The binder, a nanobody (VHH), covers a surface of the stress-response A/B barrel domain-containing protein from Cerrena zonata that runs from a helical stretch, across a short loop, to the edge of a β-strand. The helical part mixes nonpolar and polar side chains, while the strand begins with acidic residues and exposes backbone groups that can form hydrogen bonds. All structures and binding outcomes described here come from computation, and none has been measured in an experiment.

The target sequence is: MTVKHIAFAKFKPTLDSDSKKETFERLKGLIETIHLVEGYTLGPPLKHPLARNQGWDIALLADFQDLETYNEYRQHETHLQMMKLLQGVTEDVLSYQIEVSPAPSKC

The starting nanobody sequence is: QVQLVESVGGLVQPGDSLRLSCAASGPGADVEQMAWFRQVPGKEREFVSHIGFADFILYADSVEGRFTISRDSAKRTVYLQMNTLAPEDTAAYYCAAANETYYSLRSPEAYDSWGQGTLVTVSS

Co-folded model of the target and the binder:
Amino acid sequence: MTVKHIAFAKFKPTLDSDSKKETFERLKGLIETIHLVEGYTLGPPLKHPLARNQGWDIALLADFQDLETYNEYRQHETHLQMMKLLQGVTEDVLSYQIEVSPAPSKC
Amino acid sequence: QVQLVESVGGLVQPGDSLRLSCAASGPGADVEQMAWFRQVPGKEREFVSHIGFADFILYADSVEGRFTISRDSAKRTVYLQMNTLAPEDTAAYYCAAANETYYSLRSPEAYDSWGQGTLVTVSS
């Protein structure tokens, strides 16, 4: 069973655009170094006049081999650095994890 | 089920400080996410502050710089230090907790357990 971690972050409304861009690039640089992550997608919301991003500025989707590996990631020093980076600039966070298996019912 | 008990609130003057505490007990009392909300009668519950994993902290705009959330994990207790109180801070203050959440941390729906609330009145 693999685990997919899904997280959104919203910047403080007073954070300037240069700081937002720097924060995003630093997050990307940090997640790239964590070998526990099987793969990831990190992006800003789709830019479109009718897009419904609801103010969320960052989406992270990250894949882990199993729940144990995800729990190791949570405690990993680089992940803690990512949380520190967000601490002073973040207004809100939403996250959850899903289990991905070959059989949805766990037969 | 986690039980949350807030400290006694109070009646204070504008500019005063007050410290609230919230103690968690019972099964599952080592909660990872804790928060404070407040409610004025007839209005929706308003987010005040959150403290979670690795002591990640959020504040409502209206209280940032005046209120401080902290926690003593050994005592399973979260604190809200409220400085420079104003009449606008008059409300029932609620402690909330969750171990996992699938909602915005500022949303009441993110929290599974709630205290009974404690009244804070700042005279006008």
């Amino acid at each position: 069973m693999t685990v997919k971690h899904i997280a959104f972050a919203k910047f403080k409304p007073t954070l300037d655009s240069d700081s937002k861009k720097e924060t995003f690039e630093r997050l990307k640089g940090l997640i790239e170094t964590i070998h526990l992550v099987e793969g990831y997608t990190l992006g800003p919301p789709l830019k479109h006049p009718l897009a419904r991003n609801q103010g969320w500025d960052i989406a992270l989707l990250a894949d882990f081999q199993d729940l144990e590996t995800y729990n190791e990631y949570r405690q990993h020093e680089t992940h803690l650095q990512m949380m520190k980076l967000l601490q002073g600039v973040t207004e809100d966070v939403l996250s959850y994890q899903i289990e991905v298996s070959p059989a949805p019912s766990k037969c | 089920q986690v039980q949350l008990v807030e400290s006694v609130g109070g009646l204070v003057q504008p500019g005063d400080s007050l410290r609230l505490s919230c103690a968690a007990s019972g099964p599952g009392a080592d909660v990872e996410q804790m928060a404070w909300f407040r409610q004025v009668p007839g209005k929706e519950r308003e987010f005040v502050s959150h403290i979670g994993f690795a002591d990640f902290i959020l504040y409502a705009d209206s209280v940032e710089g005046r209120f401080t959330i902290s926690r003593d994990s050994a005592k399973r207790t979260v604190y809200l230090q409220m400085n420079t109180l104003a009449p606008e801070d008059t409300a029932a203050y609620y402690c909330a907790a969750a171990n996992e959440t699938y909602y915005s941390l500022r949303s009441p729906e993110a929290y599974d357990s709630w205290g009974q609330g404690t009244l804070v009145t700042v005279s006008s």

Residues are numbered sequentially along each chain, not by an antibody numbering scheme. In the starting model, the nanobody's CDR2 lies over the helical stretch and the loop, and its CDR3 runs beside the strand. Glu32 in CDR1 forms a salt bridge with target Arg74, and framework Glu64 forms one with target Lys12. Every substitution is made in the binder and compared with the reference, meaning the best design up to that point, initially the starting sequence.

Trial 1 makes the substitution Leu58→Val in CDR2, where the leucine rests against target Thr90, Glu91 and Asp92 at the start of the strand. The variant is predicted to bind better and becomes the reference, so Val58 is carried into subsequent trials. The valine keeps only the contact with Glu91, so the gain does not come from touching more of the target. A compact nonpolar side chain may fit more easily beside this polar, acidic patch than a longer one.

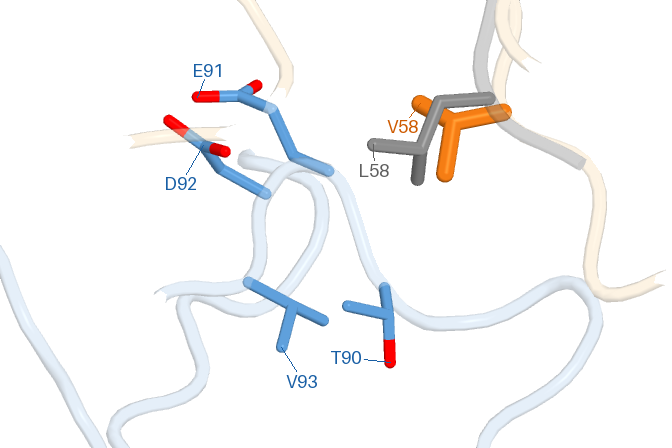
Leu58→Val beside target Thr90, Glu91, Asp92 and Val93, with the old side chain in gray, the new one in orange and target residues in blue. In every panel, a dashed line is a polar contact in that particular model; the description keeps to bonds found in a majority of the models.

Trial 2 tests Phe53→Ile, also in CDR2. In the reference, the phenyl ring lies against Arg74, Gln75, Leu80 and Met83 in the target's helical stretch. The modelled interaction gets weaker, and the reference is unchanged. Isoleucine still meets Leu80 and Met83 but no longer reaches Arg74 or Gln75, and the neighboring binder residue Ala54 shifts from Met83 to Leu80. Nonpolar character alone appears insufficient here, probably because a broad ring is needed to span the site.

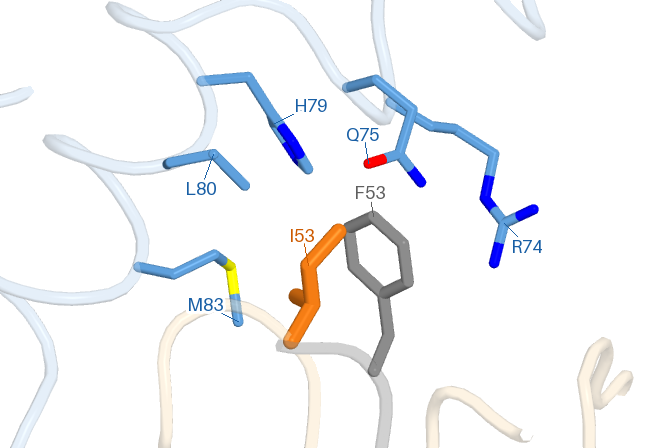
Phe53→Ile, shown with target Arg74, Gln75, His79, Leu80 and Met83.

In trial 3 the substitution is Phe56→Trp. This CDR2 phenylalanine sits among target Met83, Leu86, Gln87, Thr90 and Val93, where the helix, loop and strand come together. The variant is expected to be a much weaker binder and is not kept. It cannot be placed reliably on the target, so there are no new contacts to interpret. A plausible explanation is that the site is closely matched to a phenyl ring and cannot accommodate the larger indole.

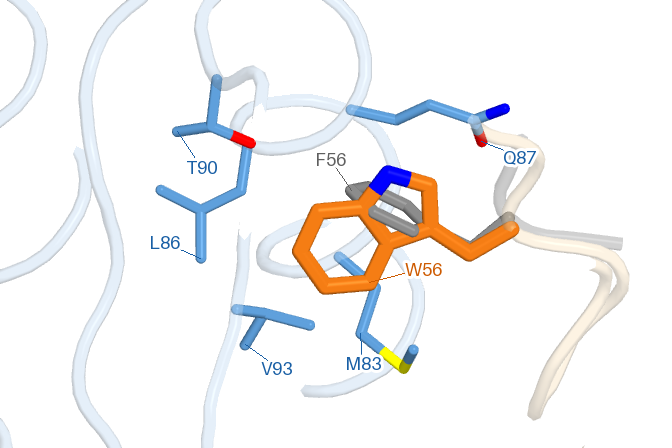
Phe56→Trp with target Met83, Leu86, Gln87, Thr90 and Val93.

Trial 4 introduces Val31→Phe in CDR1, at a position with no consistent contact with the target. Predicted binding is essentially unchanged, and the reference keeps its valine. The phenylalanine finds no lasting contact either, which suggests that this position lies too far outside the interface for added nonpolar surface to matter.

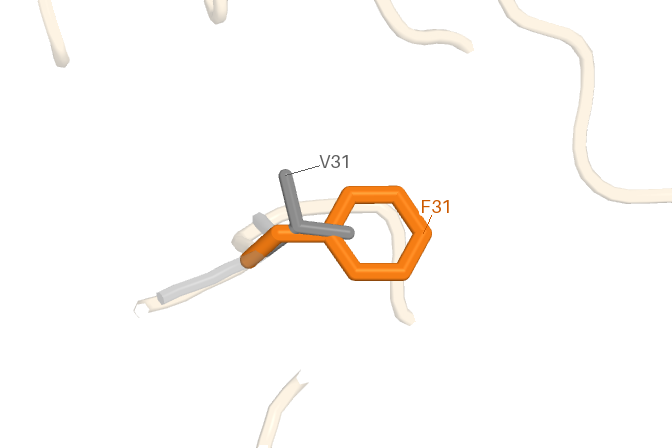
Val31→Phe, with no target residue near enough to be drawn.

Trial 5 makes Ala54→Thr in CDR2, replacing a methyl group that touches target Met83. This design is predicted to bind worse and is set aside. The threonine contacts Leu80 instead, while binder Phe53 loses its contacts with target Gln75 and Met83. The branched, partly polar side chain probably nudges the loop away from its earlier fit, at the expense of the ring next door.

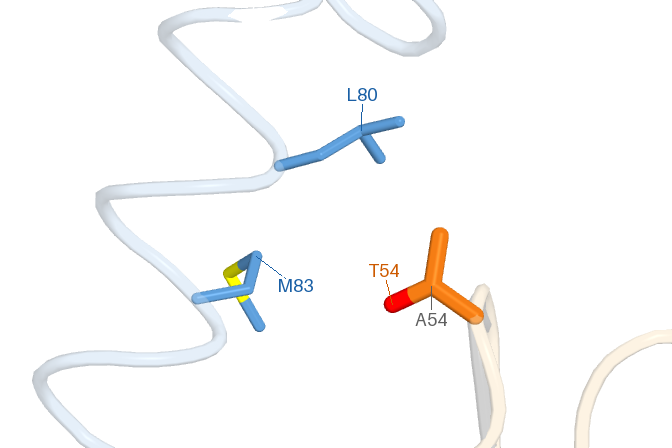
Ala54→Thr next to target Leu80 and Met83.

Trial 6 examines Arg106→Tyr in CDR3. The arginine forms a hydrogen bond with the backbone of target Glu91 and lies along both Glu91 and Asp92. The modelled interaction becomes far weaker, so Arg106 stays. No dependable arrangement of the complex emerges for the variant. Arginine offers a flexible chain with a positively charged, hydrogen-bond-donating tip, which is well suited to an acidic patch, and a rigid, neutral ring presumably cannot stand in for it.

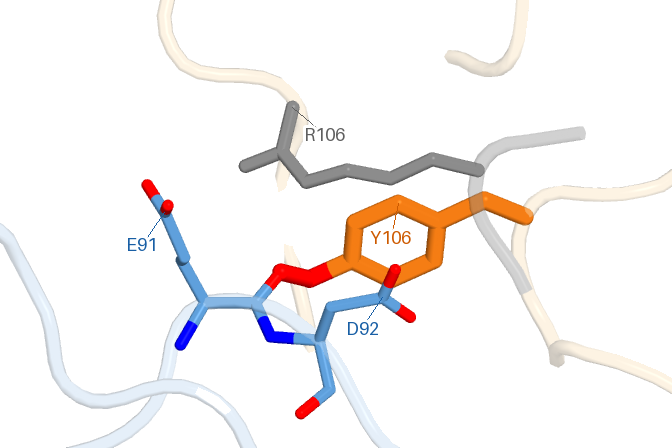
Arg106→Tyr with target Glu91 and Asp92.

Trial 7 tests Phe53→Tyr, adding a hydroxyl to the ring that contacts target Arg74, Gln75, Leu80 and Met83. The result is expected to be a weaker binder, and the reference stands. Tyrosine forms a hydrogen bond to the backbone of Arg74 and lies against Arg74, His79 and Leu80, but the contacts with Gln75 and Met83 disappear, as does the one between binder Ala54 and target Met83. Satisfying the hydroxyl seems to reposition the ring, and the new hydrogen bond apparently does not repay the lost packing.

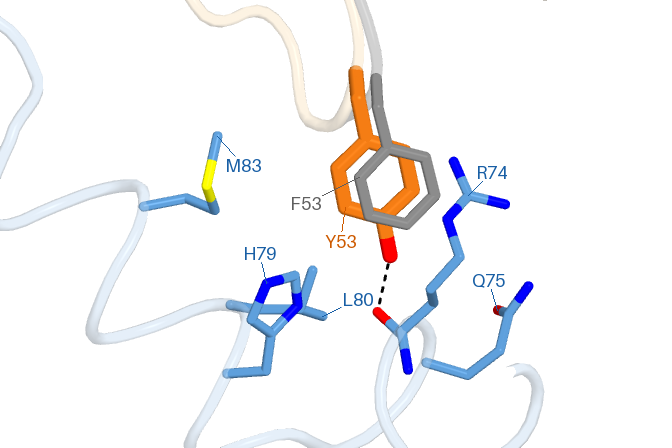
Phe53→Tyr among target Arg74, Gln75, His79, Leu80 and Met83.

In trial 8, Glu32→Leu replaces the CDR1 carboxylate that forms a salt bridge with target Arg74. The variant is predicted to bind worse and is not carried forward. Leucine makes no stable contact with the target, and binder Phe53 loses touch with target Met83. The charge pair likely contributes directly, and it may also help to hold the binder in register on the helical stretch.

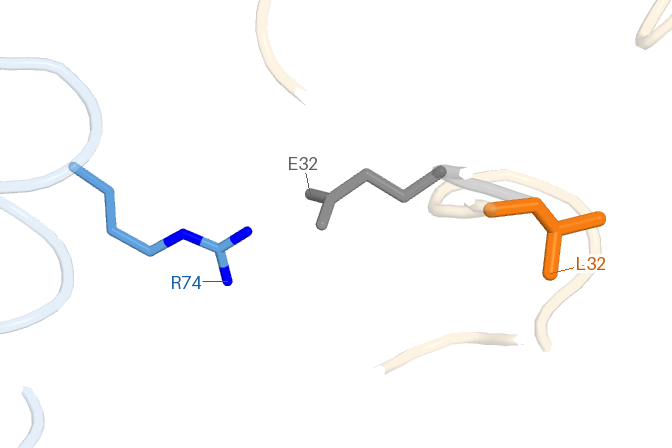
Glu32→Leu and target Arg74.

Trial 9 makes Asp55→Leu in CDR2, where the aspartate only grazes target Gln87. The modelled interaction gets much weaker, and Asp55 is retained. Leucine brushes Gln87 just as lightly, and the only contact lost is that of binder Phe53 with target Met83, so the contacts do not account for the size of the drop. Aspartate often stabilizes tight turns, and one possibility is that it shapes the loop presenting Phe53 and Phe56.

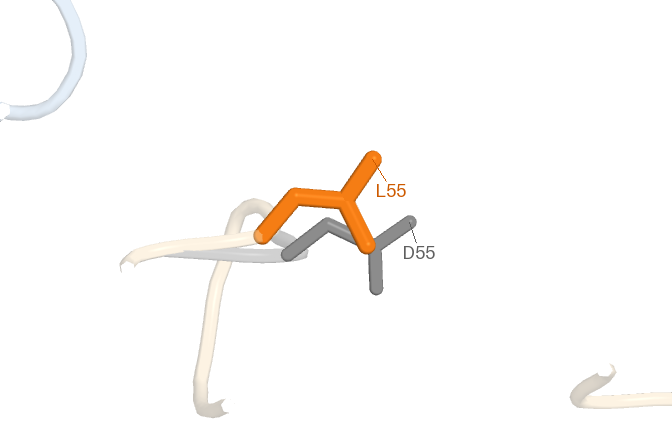
Asp55→Leu, for which no target residue lies close enough to be shown.

Trial 10 tests Phe53→Thr, putting a small polar side chain in place of the ring that covers target Arg74, Gln75, Leu80 and Met83. This variant is expected to be a far weaker binder and is discarded. Threonine makes only glancing contact with Arg74, His79, Leu80 and Met83, although binder Ala54 gains a contact with target Leu80. Together with the isoleucine and tyrosine variants, this suggests that the site favors a broad and wholly nonpolar side chain. Threonine, which is neither, fares worst.

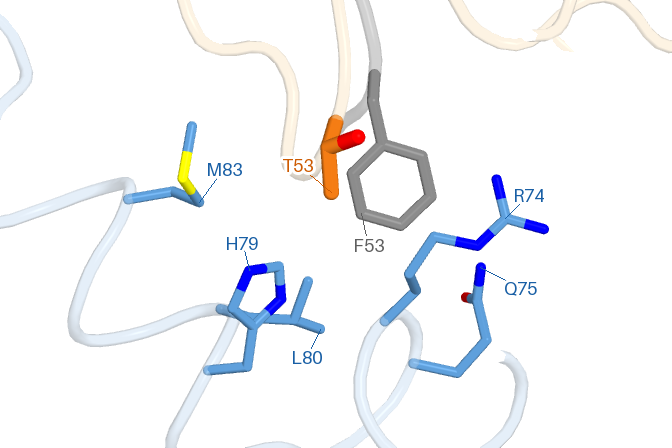
Phe53→Thr, drawn with target Arg74, Gln75, His79, Leu80 and Met83.

Trial 11 introduces Leu105→Thr in CDR3. The leucine's backbone forms hydrogen bonds with target Asp92 and with the backbone of Val93, and the residue also nestles against Val93. The design is predicted to bind worse, leaving the reference as it is. Threonine preserves all of these interactions and adds a side-chain hydrogen bond to Asp92, so the contacts alone do not explain the outcome. It may bury less nonpolar surface than leucine, while a hydrogen bond that merely replaces one to water adds little.

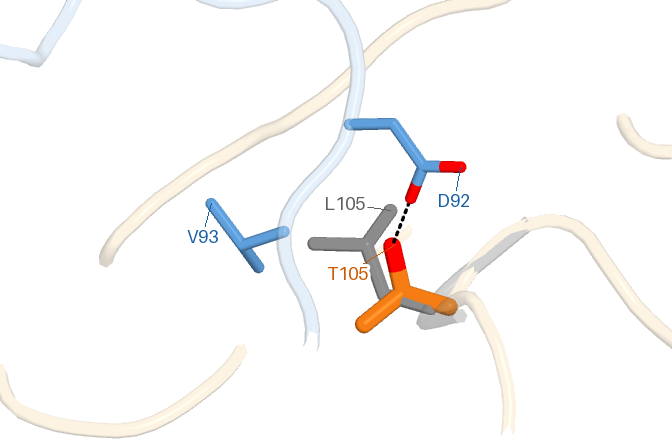
Leu105→Thr beside target Asp92 and Val93.

Trial 12 makes Tyr103→Phe, removing the hydroxyl from a CDR3 residue that lightly brushes target Val93 and Leu94. The modelled interaction stays about the same, and the substitution is not adopted. Phenylalanine makes the same marginal contacts, so the hydroxyl appears to contribute little at this interface.

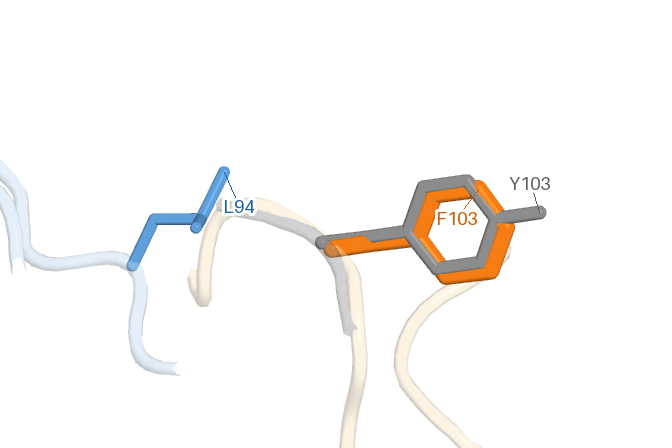
Tyr103→Phe near target Leu94.

In trial 13, Arg106→Gly removes the side chain that lies along target Glu91 and Asp92 and donates a hydrogen bond to the Glu91 backbone. The variant is predicted to bind much worse and is dropped. Glycine retains only a faint contact with Asp92. The losses also spread, as binder Leu105 gives up its backbone hydrogen bond with target Val93 and binder Phe56 no longer meets target Thr90. The arginine therefore seems to anchor CDR3 at the strand, although the added flexibility of glycine may contribute to the disruption.

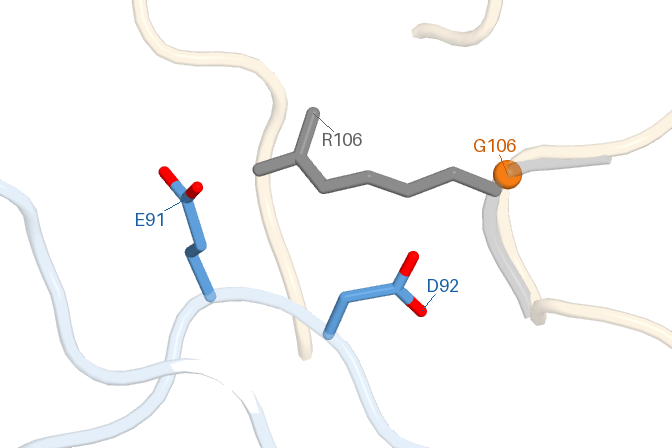
Arg106→Gly with target Glu91 and Asp92.

Trial 14 tests Arg106→Trp at the same site beside target Glu91 and Asp92. Here the design is expected to be a much weaker binder, and the reference again keeps its arginine. The position of the variant on the target is too uncertain for contacts to be assigned. Since tyrosine, glycine and tryptophan all bring large predicted losses, size alone is unlikely to be the requirement. The positive charge, reach and hydrogen bonding of arginine are the more probable explanation.

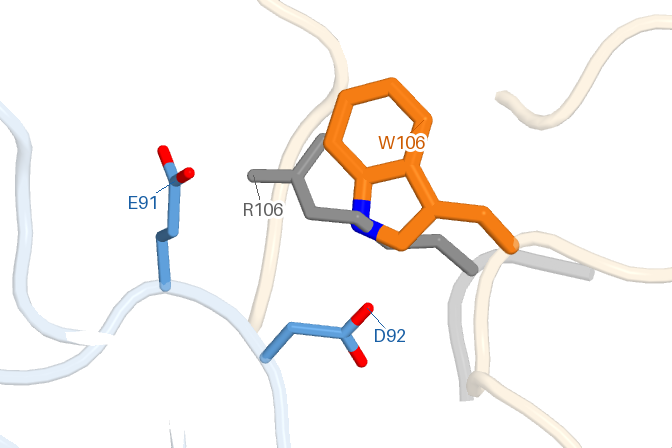
Arg106→Trp alongside target Glu91 and Asp92.

Trial 15 makes Leu105→Tyr, at the residue that rests on target Val93 and bonds through its backbone to Asp92 and Val93. The modelled interaction weakens sharply, and Leu105 remains. Tyrosine still touches Val93, but the backbone hydrogen bonds are gone. In CDR2, Ala54 loses target Met83 and Phe56 loses target Thr90. The bulky ring probably pushes the main chain off the strand. Taken with the threonine result, this points to a need for a medium-sized nonpolar side chain.

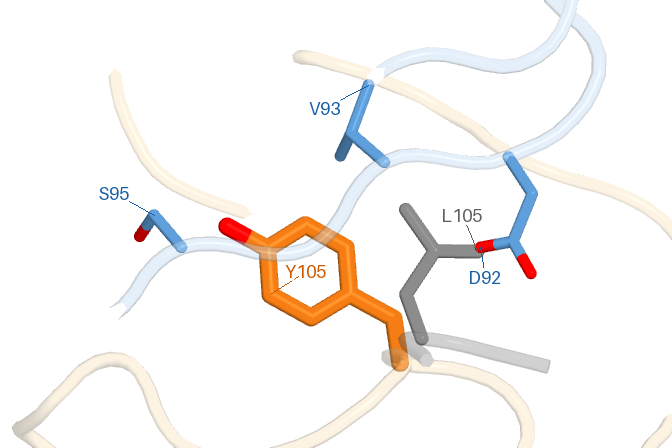
Leu105→Tyr with target Asp92, Val93 and Ser95.

Trial 16 examines Val58→Asn, changing the valine introduced in trial 1, which contacts target Glu91. The variant is predicted to bind far worse, so Val58 is kept. The modelling does not settle on a trustworthy complex. Although the nearby target residues are polar, both leucine and valine do better than asparagine here. The position may need a nonpolar group to lie against the aliphatic part of Glu91, or to support the local structure of CDR2.

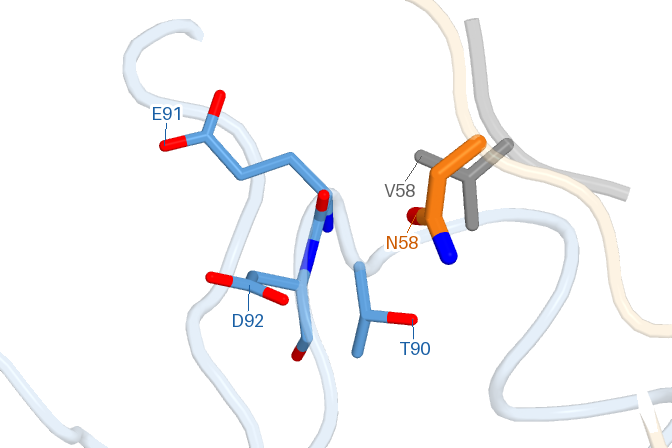
Val58→Asn near target Thr90, Glu91 and Asp92.

Trial 17 tests Phe56→Leu in the site formed by target Met83, Leu86, Gln87, Thr90 and Val93. The outcome is a design expected to be a much weaker binder, and the reference is unchanged. As with tryptophan, no reliable binding geometry is obtained. Large predicted losses with both a bigger and a smaller hydrophobic side chain suggest that this site selects for the size and flat shape of phenylalanine.

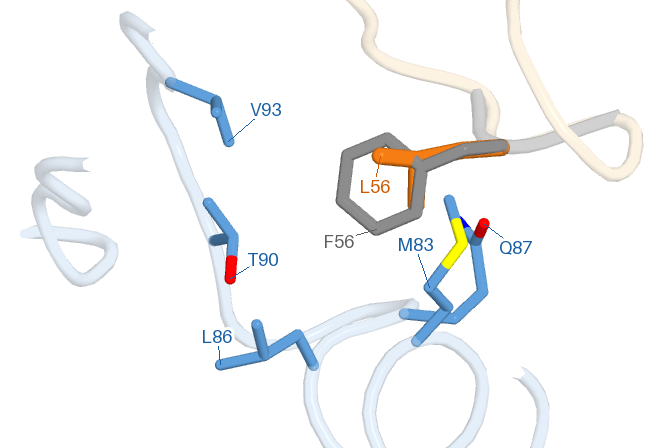
Phe56→Leu, with the variant laid onto the earlier design's pose, beside target Met83, Leu86, Gln87, Thr90 and Val93.

Trial 18 makes Tyr102→Gly in CDR3, where the tyrosine lies against Tyr96 on the target's strand. The modelled interaction gets stronger, and the variant becomes the reference. The contact with Tyr96 is replaced by a hydrogen bond between the backbone of Gly102 and that of target Ser95. With no side chain and greater torsional freedom, glycine probably lets CDR3 approach the strand more closely, extending the backbone pairing already made by Leu105.

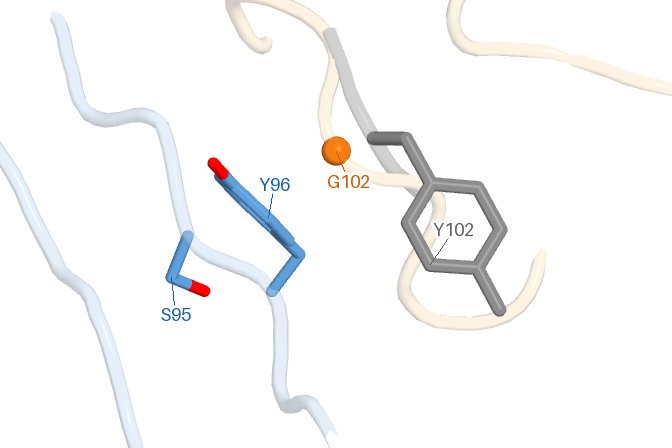
Tyr102→Gly with target Ser95 and Tyr96.

The best design overall carries Leu58→Val + Tyr102→Gly and is predicted to bind better than the starting nanobody. Its sequence is: QVQLVESVGGLVQPGDSLRLSCAASGPGADVEQMAWFRQVPGKEREFVSHIGFADFIVYADSVEGRFTISRDSAKRTVYLQMNTLAPEDTAAYYCAAANETGYSLRSPEAYDSWGQGTLVTVSS

The predicted interface is of moderate confidence. It retains the salt bridges to target Arg74 and Lys12, the placement of Phe53 and Phe56, and a hydrogen bond from the backbone of binder Ile57 to target Gln87. In CDR3, Glu100 forms hydrogen bonds with target Ser95 and Gln97, and Ser104 bonds to target Asp92 while touching target Trp56.

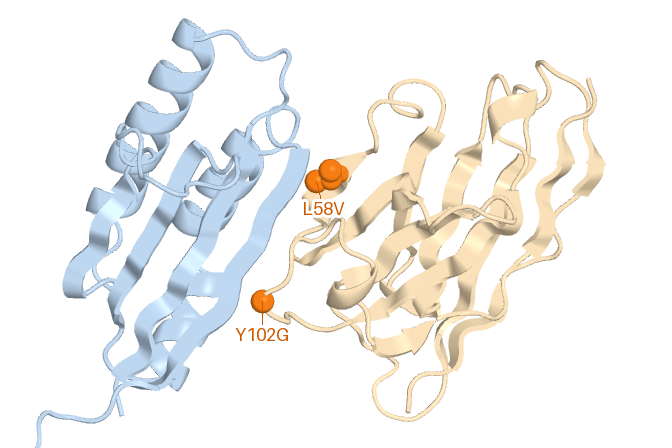
The whole final complex, with the target in pale blue, the binder in pale orange and the side chains that differ from the start as orange spheres.

On the helical side of this target, the predictions favor closely fitted nonpolar groups. These are phenylalanine at binder position 53 across target Arg74, Gln75, Leu80 and Met83, a small alanine at 54, and phenylalanine at 56 between target Met83 and Val93. They also favor a carboxylate at binder position 32 opposite target Arg74, and keeping Asp55 despite its slight contact. Along the strand, they favor a compact nonpolar valine at 58, arginine at 106 against target Glu91 and Asp92, and leucine at 105 and glycine at 102, whose backbones pair with target Val93 and Ser95. The changes tried at binder positions 31 and 103 make little predicted difference. The predictions argue against resizing either phenylalanine, removing the charges at 32, 55 or 106, crowding the strand edge with a ring at 105, and placing polar groups at 53, 54, 58 or 105, even where they add a hydrogen bond.